# Tuning a nanobody against a DUF493 protein

A surface built from helices, strands and loops poses a mixed chemical problem: a binder must cover greasy side chains while making up for the water it strips from backbone and charged groups. Here that surface belongs to a DUF493 domain-containing protein from Bacteroidota, and the binder is a nanobody. Every structure and change in binding described below is predicted by computation, and none is measured.

Target sequence, possibly one domain of the protein: MEDLEALLGRLREKLSEQSWPDVYFFKFIVPTDNEKIGMIYAMFDDSADIQMHESKSNKYTSVSIKTVMIDVESILDIYRKASKIEGIISL

Starting nanobody: QVQLVESGGGLVQPGGSLRLSCAASGFPLSDYYLSWVRQAPGEGFEWVSSIASDGTIDDGDSAKGRFTTSRDDAKNTLYLQMSNLQPEDTGVYYCATTLRSGNFRIIDSWGQGTQVTVSS

Structure prediction before any mutation:
Amino acid sequence: MEDLEALLGRLREKLSEQSWPDVYFFKFIVPTDNEKIGMIYAMFDDSADIQMHESKSNKYTSVSIKTVMIDVESILDIYRKASKIEGIISL
Amino acid sequence: QVQLVESGGGLVQPGGSLRLSCAASGFPLSDYYLSWVRQAPGEGFEWVSSIASDGTIDDGDSAKGRFTTSRDDAKNTLYLQMSNLQPEDTGVYYCATTLRSGNFRIIDSWGQGTQVTVSS
């Protein structure tokens, strides 16, 4: 098990291989829960294109977000916020 | 370049079995936290299972009792043995490398997926 900042440091390295600003796609899976889904929505403004699909079992909700991100650090900040949501998996 | 290639999907009758394979190239699977994730047509993604570098397996609800995740480090291949398949198991199955911190997981690299169809 690895601390969050070490994990994000490796992600930073990968993301720095492309130019920013650019369109970024976030995909999250959470246990189906209105509070958790609302927390995801609160991380983005109205310009983000957000799509949701429940899994066939209805136990999980997949949330896809298409948005322009200005730099790598703004992307990492989204992942920091997401990490506070219990049971979340980032795709 | 890192690549993951799933195979072994197909059409099977209810109650049947399939073994999915995920061949990795460009990196050793044994160094990674690995996951199986699936998506039914028109539905969201569902986490199926994960296996840590030390071999510890973490199964989702859909996998418990029916699916077995394993890894063959010599072949650099991840497996998902599925048994007693039902129509609700229909979907595209992906393998992925995963970065992990506690319960937080980030999928790092994905395969293209392999189709599993359970139909009578």
């Amino acid at each position: 098990m690895e601390d969050l900042e070490a994990l994000l440091g490796r992600l930073r390295e990968k993301l720095s291989e492309q130019s920013w600003p650019d369109v970024y796609f976030f995909k999250f899976i959470v246990p189906t829960d209105n509070e958790k889904i609302g927390m995801i929505y609160a991380m983005f403004d109205d310009s983000a294109d957000i799509q949701m699909h429940e899994s066939k079992s209805n136990k999980y909700t997949s949330v896809s977000i298409k948005t322009v991100m200005i730099d790598v650090e703004s992307i990492l900040d989204i992942y920091r916020k997401a990490s506070k949501i219990e049971g979340i998996i980032s795709l | 370049q890192v690549q993951l290639v799933e195979s072994g999907g197909g059409l099977v009758q209810p109650g049947g079995s399939l073994r999915l394979s995920c061949a990795a190239s460009g990196f050793p699977l044994s160094d990674y936290y690995l996951s199986w994730v699936r998506q039914a047509p028109g539905e969201g993604f569902e986490w199926v299972s994960s296996i840590a570098s030390d071999g510890t397996i973490d199964d989702g609800d859909s996998a418990k009792g029916r699916f077995t995740t394993s890894r063959d480090d010599a072949k650099n291949t991840l497996y998902l043995q599925m048994s007693n398949l039902q129509p609700e198991d229909t979907g595209v199955y992906y393998c992925a490398t995963t970065l992990r911190s506690g319960n937080f997981r980030i999928i790092d690299s994905w395969g293209q997926g392999t189709q599993v169809t359970v139909s009578s």

Numbering runs sequentially along each chain rather than by an antibody scheme, and residues belong to the binder unless marked as the target's. Each round makes replacements in the parent sequence, the best design so far.

Round 1. S109N swaps a hydroxyl for a larger amide in CDR3, the third binding loop. The starting design cannot be placed reliably on the target, so the partners of S109 are unknown. Predicted affinity, with the parent sequence as reference, is roughly maintained. The variant's placement is also uncertain, and the replacement is set aside.

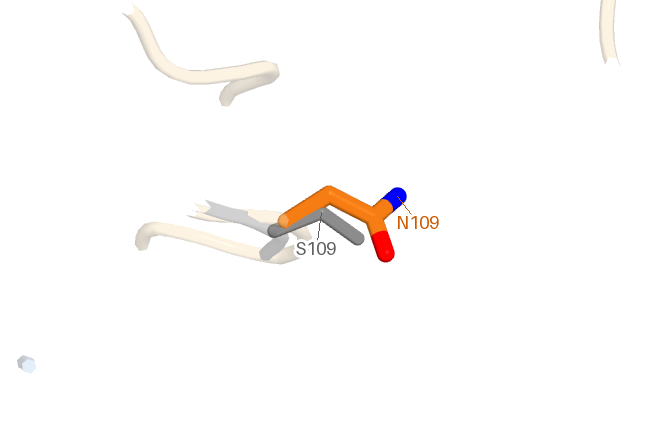
S109N, with the old binder laid onto the new pose and no target residue near enough to draw; close-ups show old side chains in gray, new ones in orange and target residues in blue. Throughout, dashed lines are the polar contacts of just the one model drawn; the text follows the consensus of the predictions, so the two can differ.

Round 2. G102R adds a long, positive side chain to CDR3, and F104M trades an aromatic ring for a flexible thioether. Neither old residue has known partners. The pair is classed as affinity-reducing in the prediction and is dropped. With no dependable structure of the complex, the cause stays open.

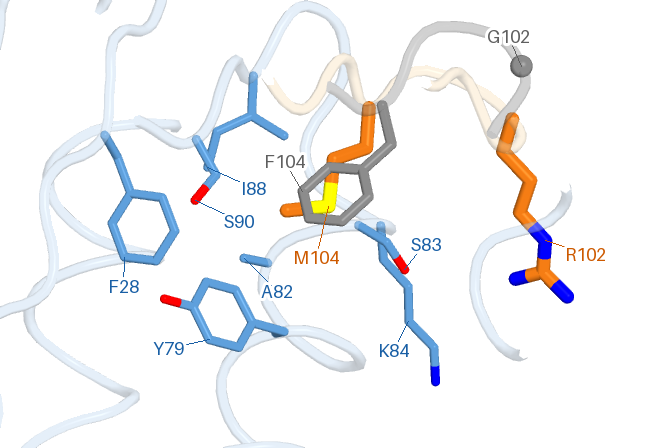
F104M and G102R, with target F28, Y79, A82, S83, K84, I88 and S90.

Round 3. S101A, F104M, R105L and D108E remodel CDR3, whose contacts are still undefined. The binder is predicted to outperform the parent sequence, and all four replacements are carried forward. A well-defined complex now emerges. A101 rests on target L4, M104 lies against target A82, S83, I88 and S90, and E108 forms a salt bridge with target R10. L105 covers target I89 while its backbone hydrogen-bonds to the backbones of target I88 and S90. Leucine plausibly suits this nonpolar spot better than arginine, and glutamate reaches farther than aspartate, but no single replacement can take the credit.

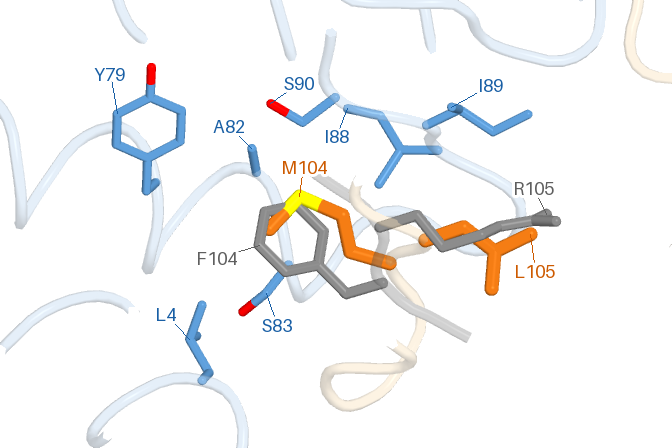
F104M and R105L, with target L4, Y79, A82, S83 and I88 to S90.

Round 4. A101G removes the methyl group that meets target L4, and L105F enlarges the side chain over target I89. Modelled binding drops, and the parent sequence stands. The binder no longer has a reliable placement. Glycine may loosen the loop, or the ring may fit poorly beside the paired backbones.

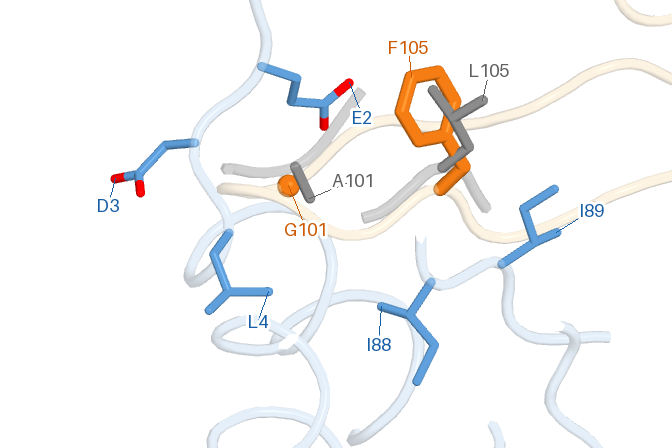
L105F and A101G, with target E2, D3, L4, I88 and I89.

Round 5. G102P, M104G and L105S alter a glycine that grazes target M1, the methionine against target A82, S83, I88 and S90, and the leucine on target I89. Predicted affinity decreases sharply relative to the parent sequence, which is kept. No clear binding mode remains. A likely reason is the loss of two hydrophobic side chains, though proline may also distort the loop.

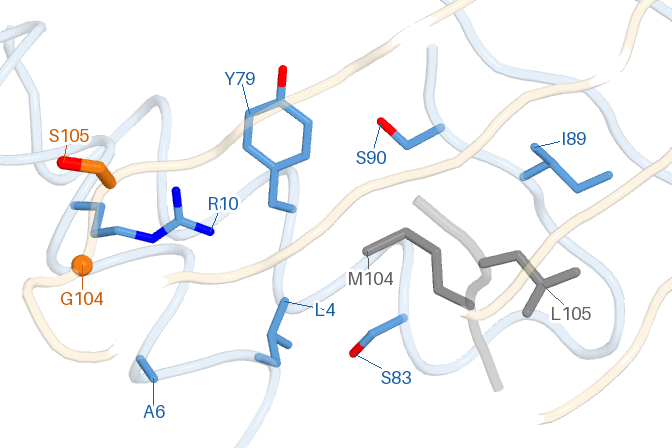
M104G and L105S, with the variant laid onto the earlier design's pose beside target residues including Y79, S83, I89 and S90.

Round 6. A101G again strips the methyl from beside target L4, while G102K puts lysine at the position skimming target M1. The prediction classes this mutant as affinity-reducing, and it is discarded. Its position on the target is unresolved. Both variants carrying A101G lose ground, which suggests that the alanine is useful, although neither tests it alone.

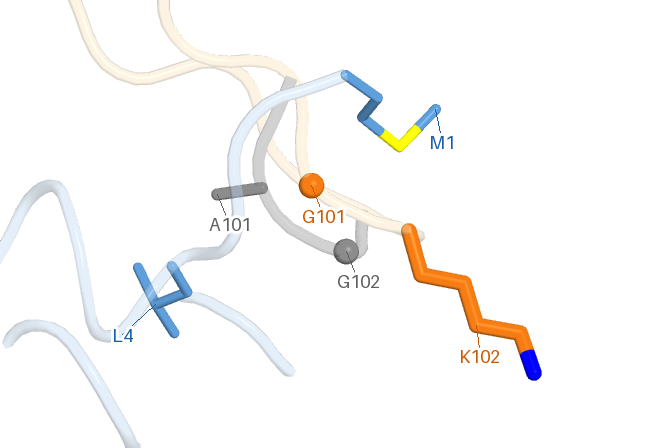
A101G and G102K, with target M1 and L4.

Round 7. G102R replaces the glycine near target M1, and I107L reshapes a residue that touches target I89 and L91 and pairs with the backbone of target S90. The binder is computed to outperform the parent sequence, and both replacements stay. L107 keeps those contacts, while R102 only brushes target M1, L4, S83 and K84. Next door, N103 gains hydrogen bonds to the backbone of target S83 and K84, so the benefit may come from a better-seated loop. G102R was also in the losing pair of round 2, so either its context matters or I107L supplies the gain.

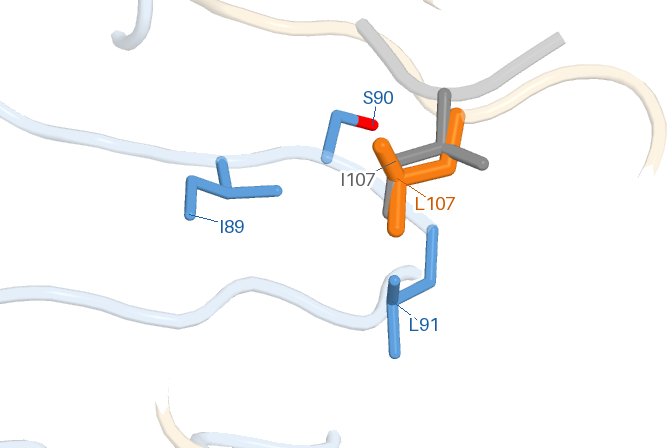
I107L, with target I89, S90 and L91.

Round 8. I57T makes a CDR2 residue smaller and more polar, at a position with no lasting target contact. Binding rises, per the model, and T57 joins the parent sequence. The threonine makes no lasting contact either, so the interface does not explain the gain.

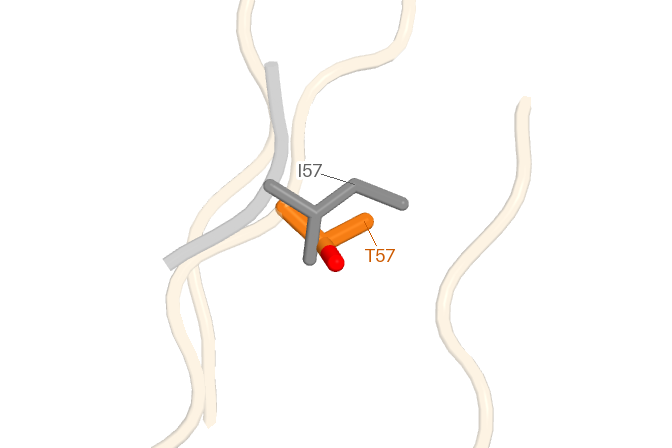
I57T, with no target residue near enough to draw.

Round 9. L105F and L107F put aromatic rings in place of the leucines that cover target I89 and L91 and pair with the neighboring target backbone. Predicted affinity decreases greatly against the parent sequence, so the leucines stay. The complex loses its definition, perhaps because bulky, rigid rings keep the two backbones from approaching closely.

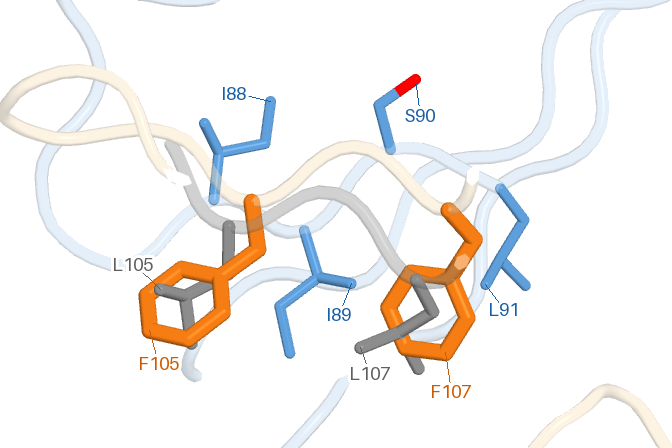
L107F and L105F, with target I88 to L91.

Round 10. L29F changes a CDR1 residue with no stable target partner, and L99T shortens a CDR3 residue lying against target E2 and L7. The pair is classed as strongly affinity-reducing in the prediction and is not kept. T99 still touches the same target residues and F29 gains no partner, leaving the large loss unexplained.

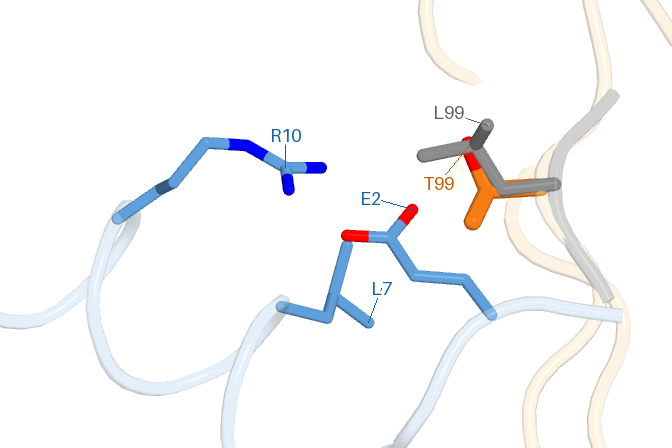
L99T, with target E2, L7 and R10.

Round 11. S53T adds a methyl group to a CDR2 serine that does not engage the target. The binder is predicted to perform much like the parent sequence, which remains in place. T53 is also unengaged, consistent with a position that matters little to the interface.

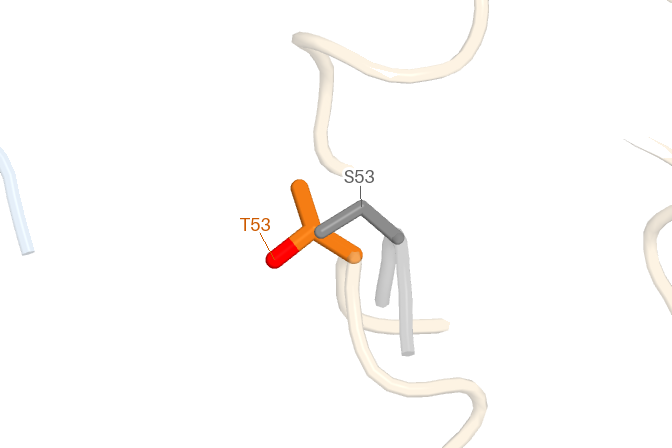
S53T, with no target residue within drawing range.

Round 12. A101I, N103Y, L105V and I106L change CDR3 together. A101, L105 and I106 touch target L4, I89 and L7 respectively, while N103 hydrogen-bonds to target S83 and K84 and leans on target E86. Modelled binding drops steeply, and none is retained. The binder cannot be placed with confidence. Tyrosine cannot reproduce the hydrogen bonds of asparagine's compact amide, and isoleucine may crowd target L4, but these effects cannot be separated.

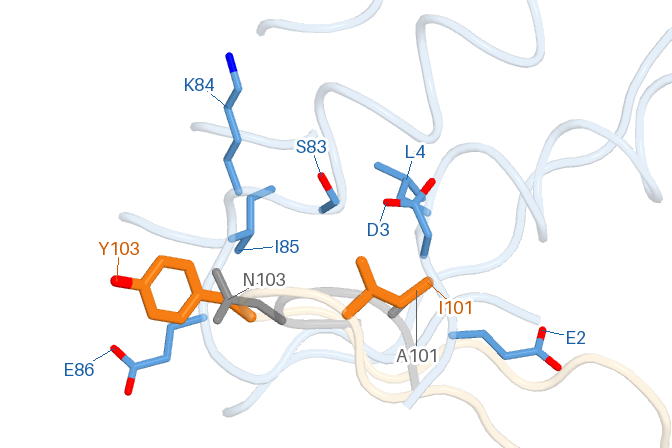
N103Y and A101I, with target E2 to L4 and S83 to E86.

Round 13. A52S adds a hydroxyl at a noncontacting CDR2 position, and I106F enlarges the residue on target L7. Predicted affinity is about maintained, and the parent sequence is unchanged. S52 finds no partner, but F106 spreads across target L7, L11, Y79 and S90. N103 gains contact with target K84, and the salt bridge from E108 to target R10, absent in the current parent, returns. Against this, R100 and N103 lose hydrogen bonding to target E2 and, in part, target S83, and R102 approaches the like charge of target K84. Gains and losses may cancel.

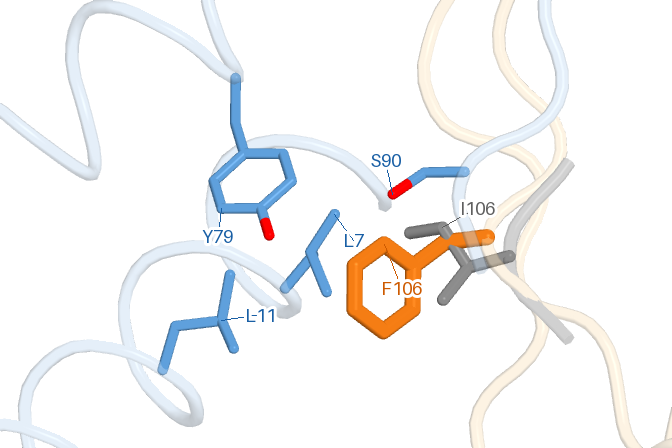
I106F, with target L7, L11, Y79 and S90.

Round 14. Y33G removes a CDR1 ring with no persistent target contact, L99T shortens the residue on target E2 and L7, and I106F enlarges another on target L7. The prediction classes this mutant as strongly affinity-enhancing, and it becomes the parent sequence. F106 reaches target L7, Y79 and S90, T99 keeps the leucine's partners, and G33 has none. E108 regains its salt bridge with target R10. In the framework, E88 now meets target K56, as A40 and E43 leave the target's S55 and K56 region. Neither L99T nor I106F came out ahead in its earlier pairing, so the combination may matter, or removing Y33 may let CDR3 settle differently.

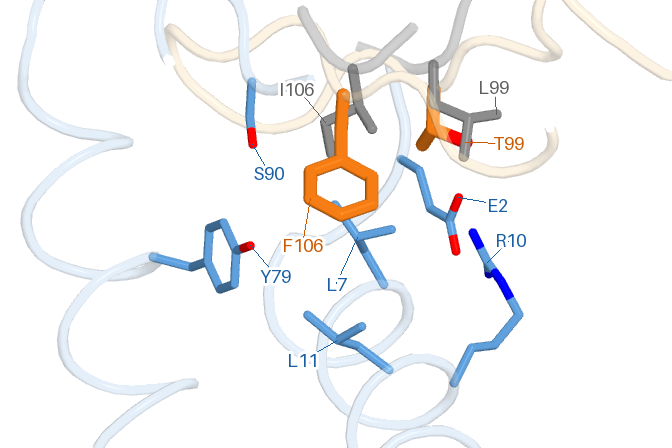
I106F and L99T, with target E2, L7, R10, L11, Y79 and S90.

Round 15. P28T and L29F in CDR1 accompany S53T in CDR2, all at positions without stable target partners. The binder is expected to perform about like the parent sequence, which is retained. The new residues add no contacts. L29F is tolerated here, a caution against blaming it alone for round 10.

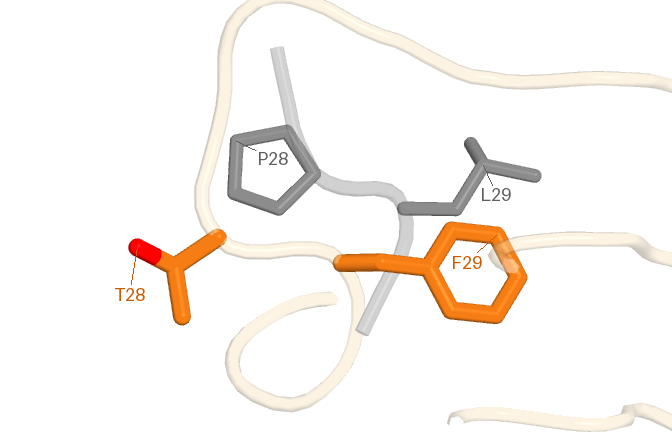
P28T and L29F, with no target residue close enough to show.

Round 16. P28T and A52S introduce hydroxyls at two positions that do not engage the target. Binding holds roughly steady, per the model, and neither is adopted. Both new residues stay out of the interface, which probably explains the lack of effect.

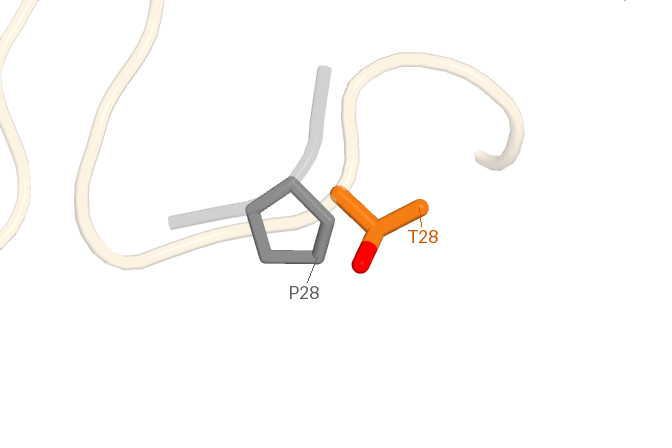
P28T, with no target residue near enough to draw.

Round 17. N103T, L105R and L107I alter the asparagine lying along target S83 to E86 and the leucines paired with the stretch from target I88 to L91. Predicted affinity decreases sharply, and the parent sequence stands. T103 keeps a hydrogen bond to target S83 but loses the backbone pairing there and the bond to target K84. R105 and I107 preserve their backbone bonds, yet framework residues F45, D61 and E88 lose interactions with target L91, K59 and K56 respectively. The thinner hydrogen bonding and a charge beside nonpolar target I89 may both contribute.

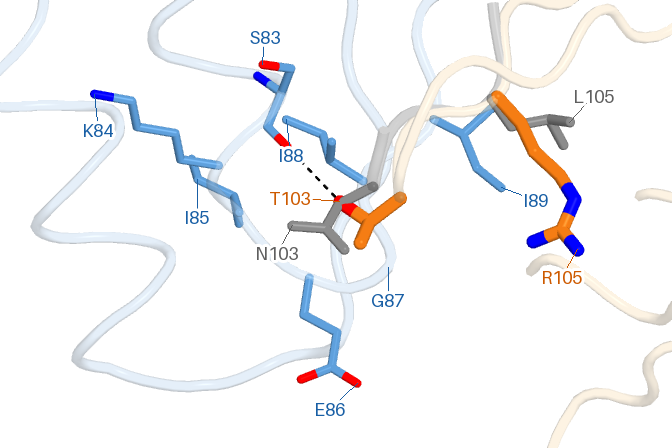
N103T and L105R, with target S83 to I89.

Round 18. T99K, R100H and E108D change both ends of CDR3. T99 touches target E2 and L7, R100 rests on target M1 and pairs with the backbone of target E2, and E108 bridges to target R10. The set is classed as affinity-reducing in the prediction and is dropped. H100 keeps the arginine's contacts, but K99 brings a positive charge near target R10, and the shorter D108 loses the salt bridge. Framework contacts also shift, with D61 losing its salt bridge to target K59. Poorer charge pairing is a plausible cause.

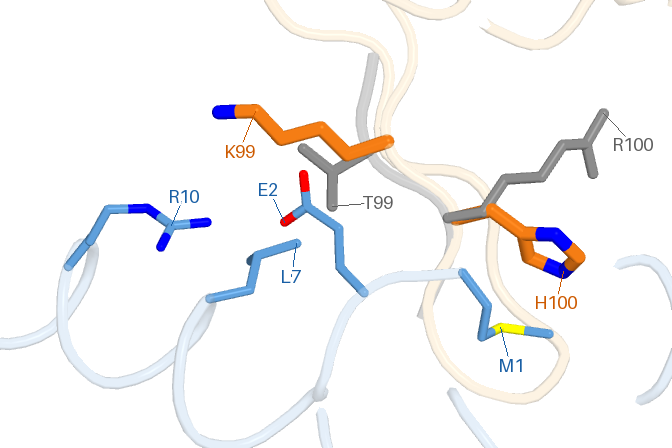
T99K and R100H, with target M1, E2, L7 and R10.

The best design overall comes from round 14 and is predicted to bind far better than the start, through a confidently modelled interface. It carries Y33G, I57T, L99T, S101A, G102R, F104M, R105L, I106F, I107L and D108E.

Final nanobody: QVQLVESGGGLVQPGGSLRLSCAASGFPLSDYGLSWVRQAPGEGFEWVSSIASDGTTDDGDSAKGRFTTSRDDAKNTLYLQMSNLQPEDTGVYYCATTTRARNMLFLESWGQGTQVTVSS

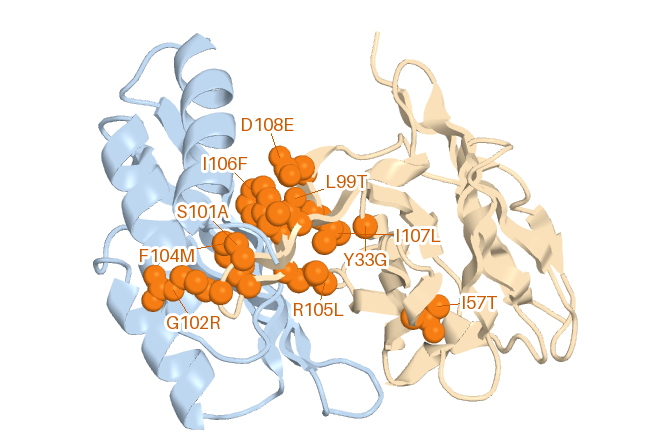
The final complex, with the target in pale blue, the binder in pale orange and side chains that differ from the start as orange spheres.

For this target, the predictions favor a CDR3 that pairs backbone with backbone and surrounds those bonds with well-sized nonpolar side chains. Leucines at 105 and 107 follow target I88 to L91, methionine at 104 fits against target S83, I88 and S90, and asparagine at 103 bonds to the backbone of target S83 and K84. A small alanine at 101 meets target L4, phenylalanine at 106 spans target L7 and Y79, and glutamate at 108 reaches target R10. T99 and R100 hold the target's N-terminal end, while framework F45, W47, D61, E88 and W110 widen the interface.

The predictions disfavor variants with glycine at 101 or 104, rings or polar side chains in place of the leucines, loss of the amide at 103, or positive charge near target R10, although each lesson comes from combined replacements. Most changes in CDR1 and CDR2 have little predicted effect, but I57T shows that a residue outside the interface can still matter.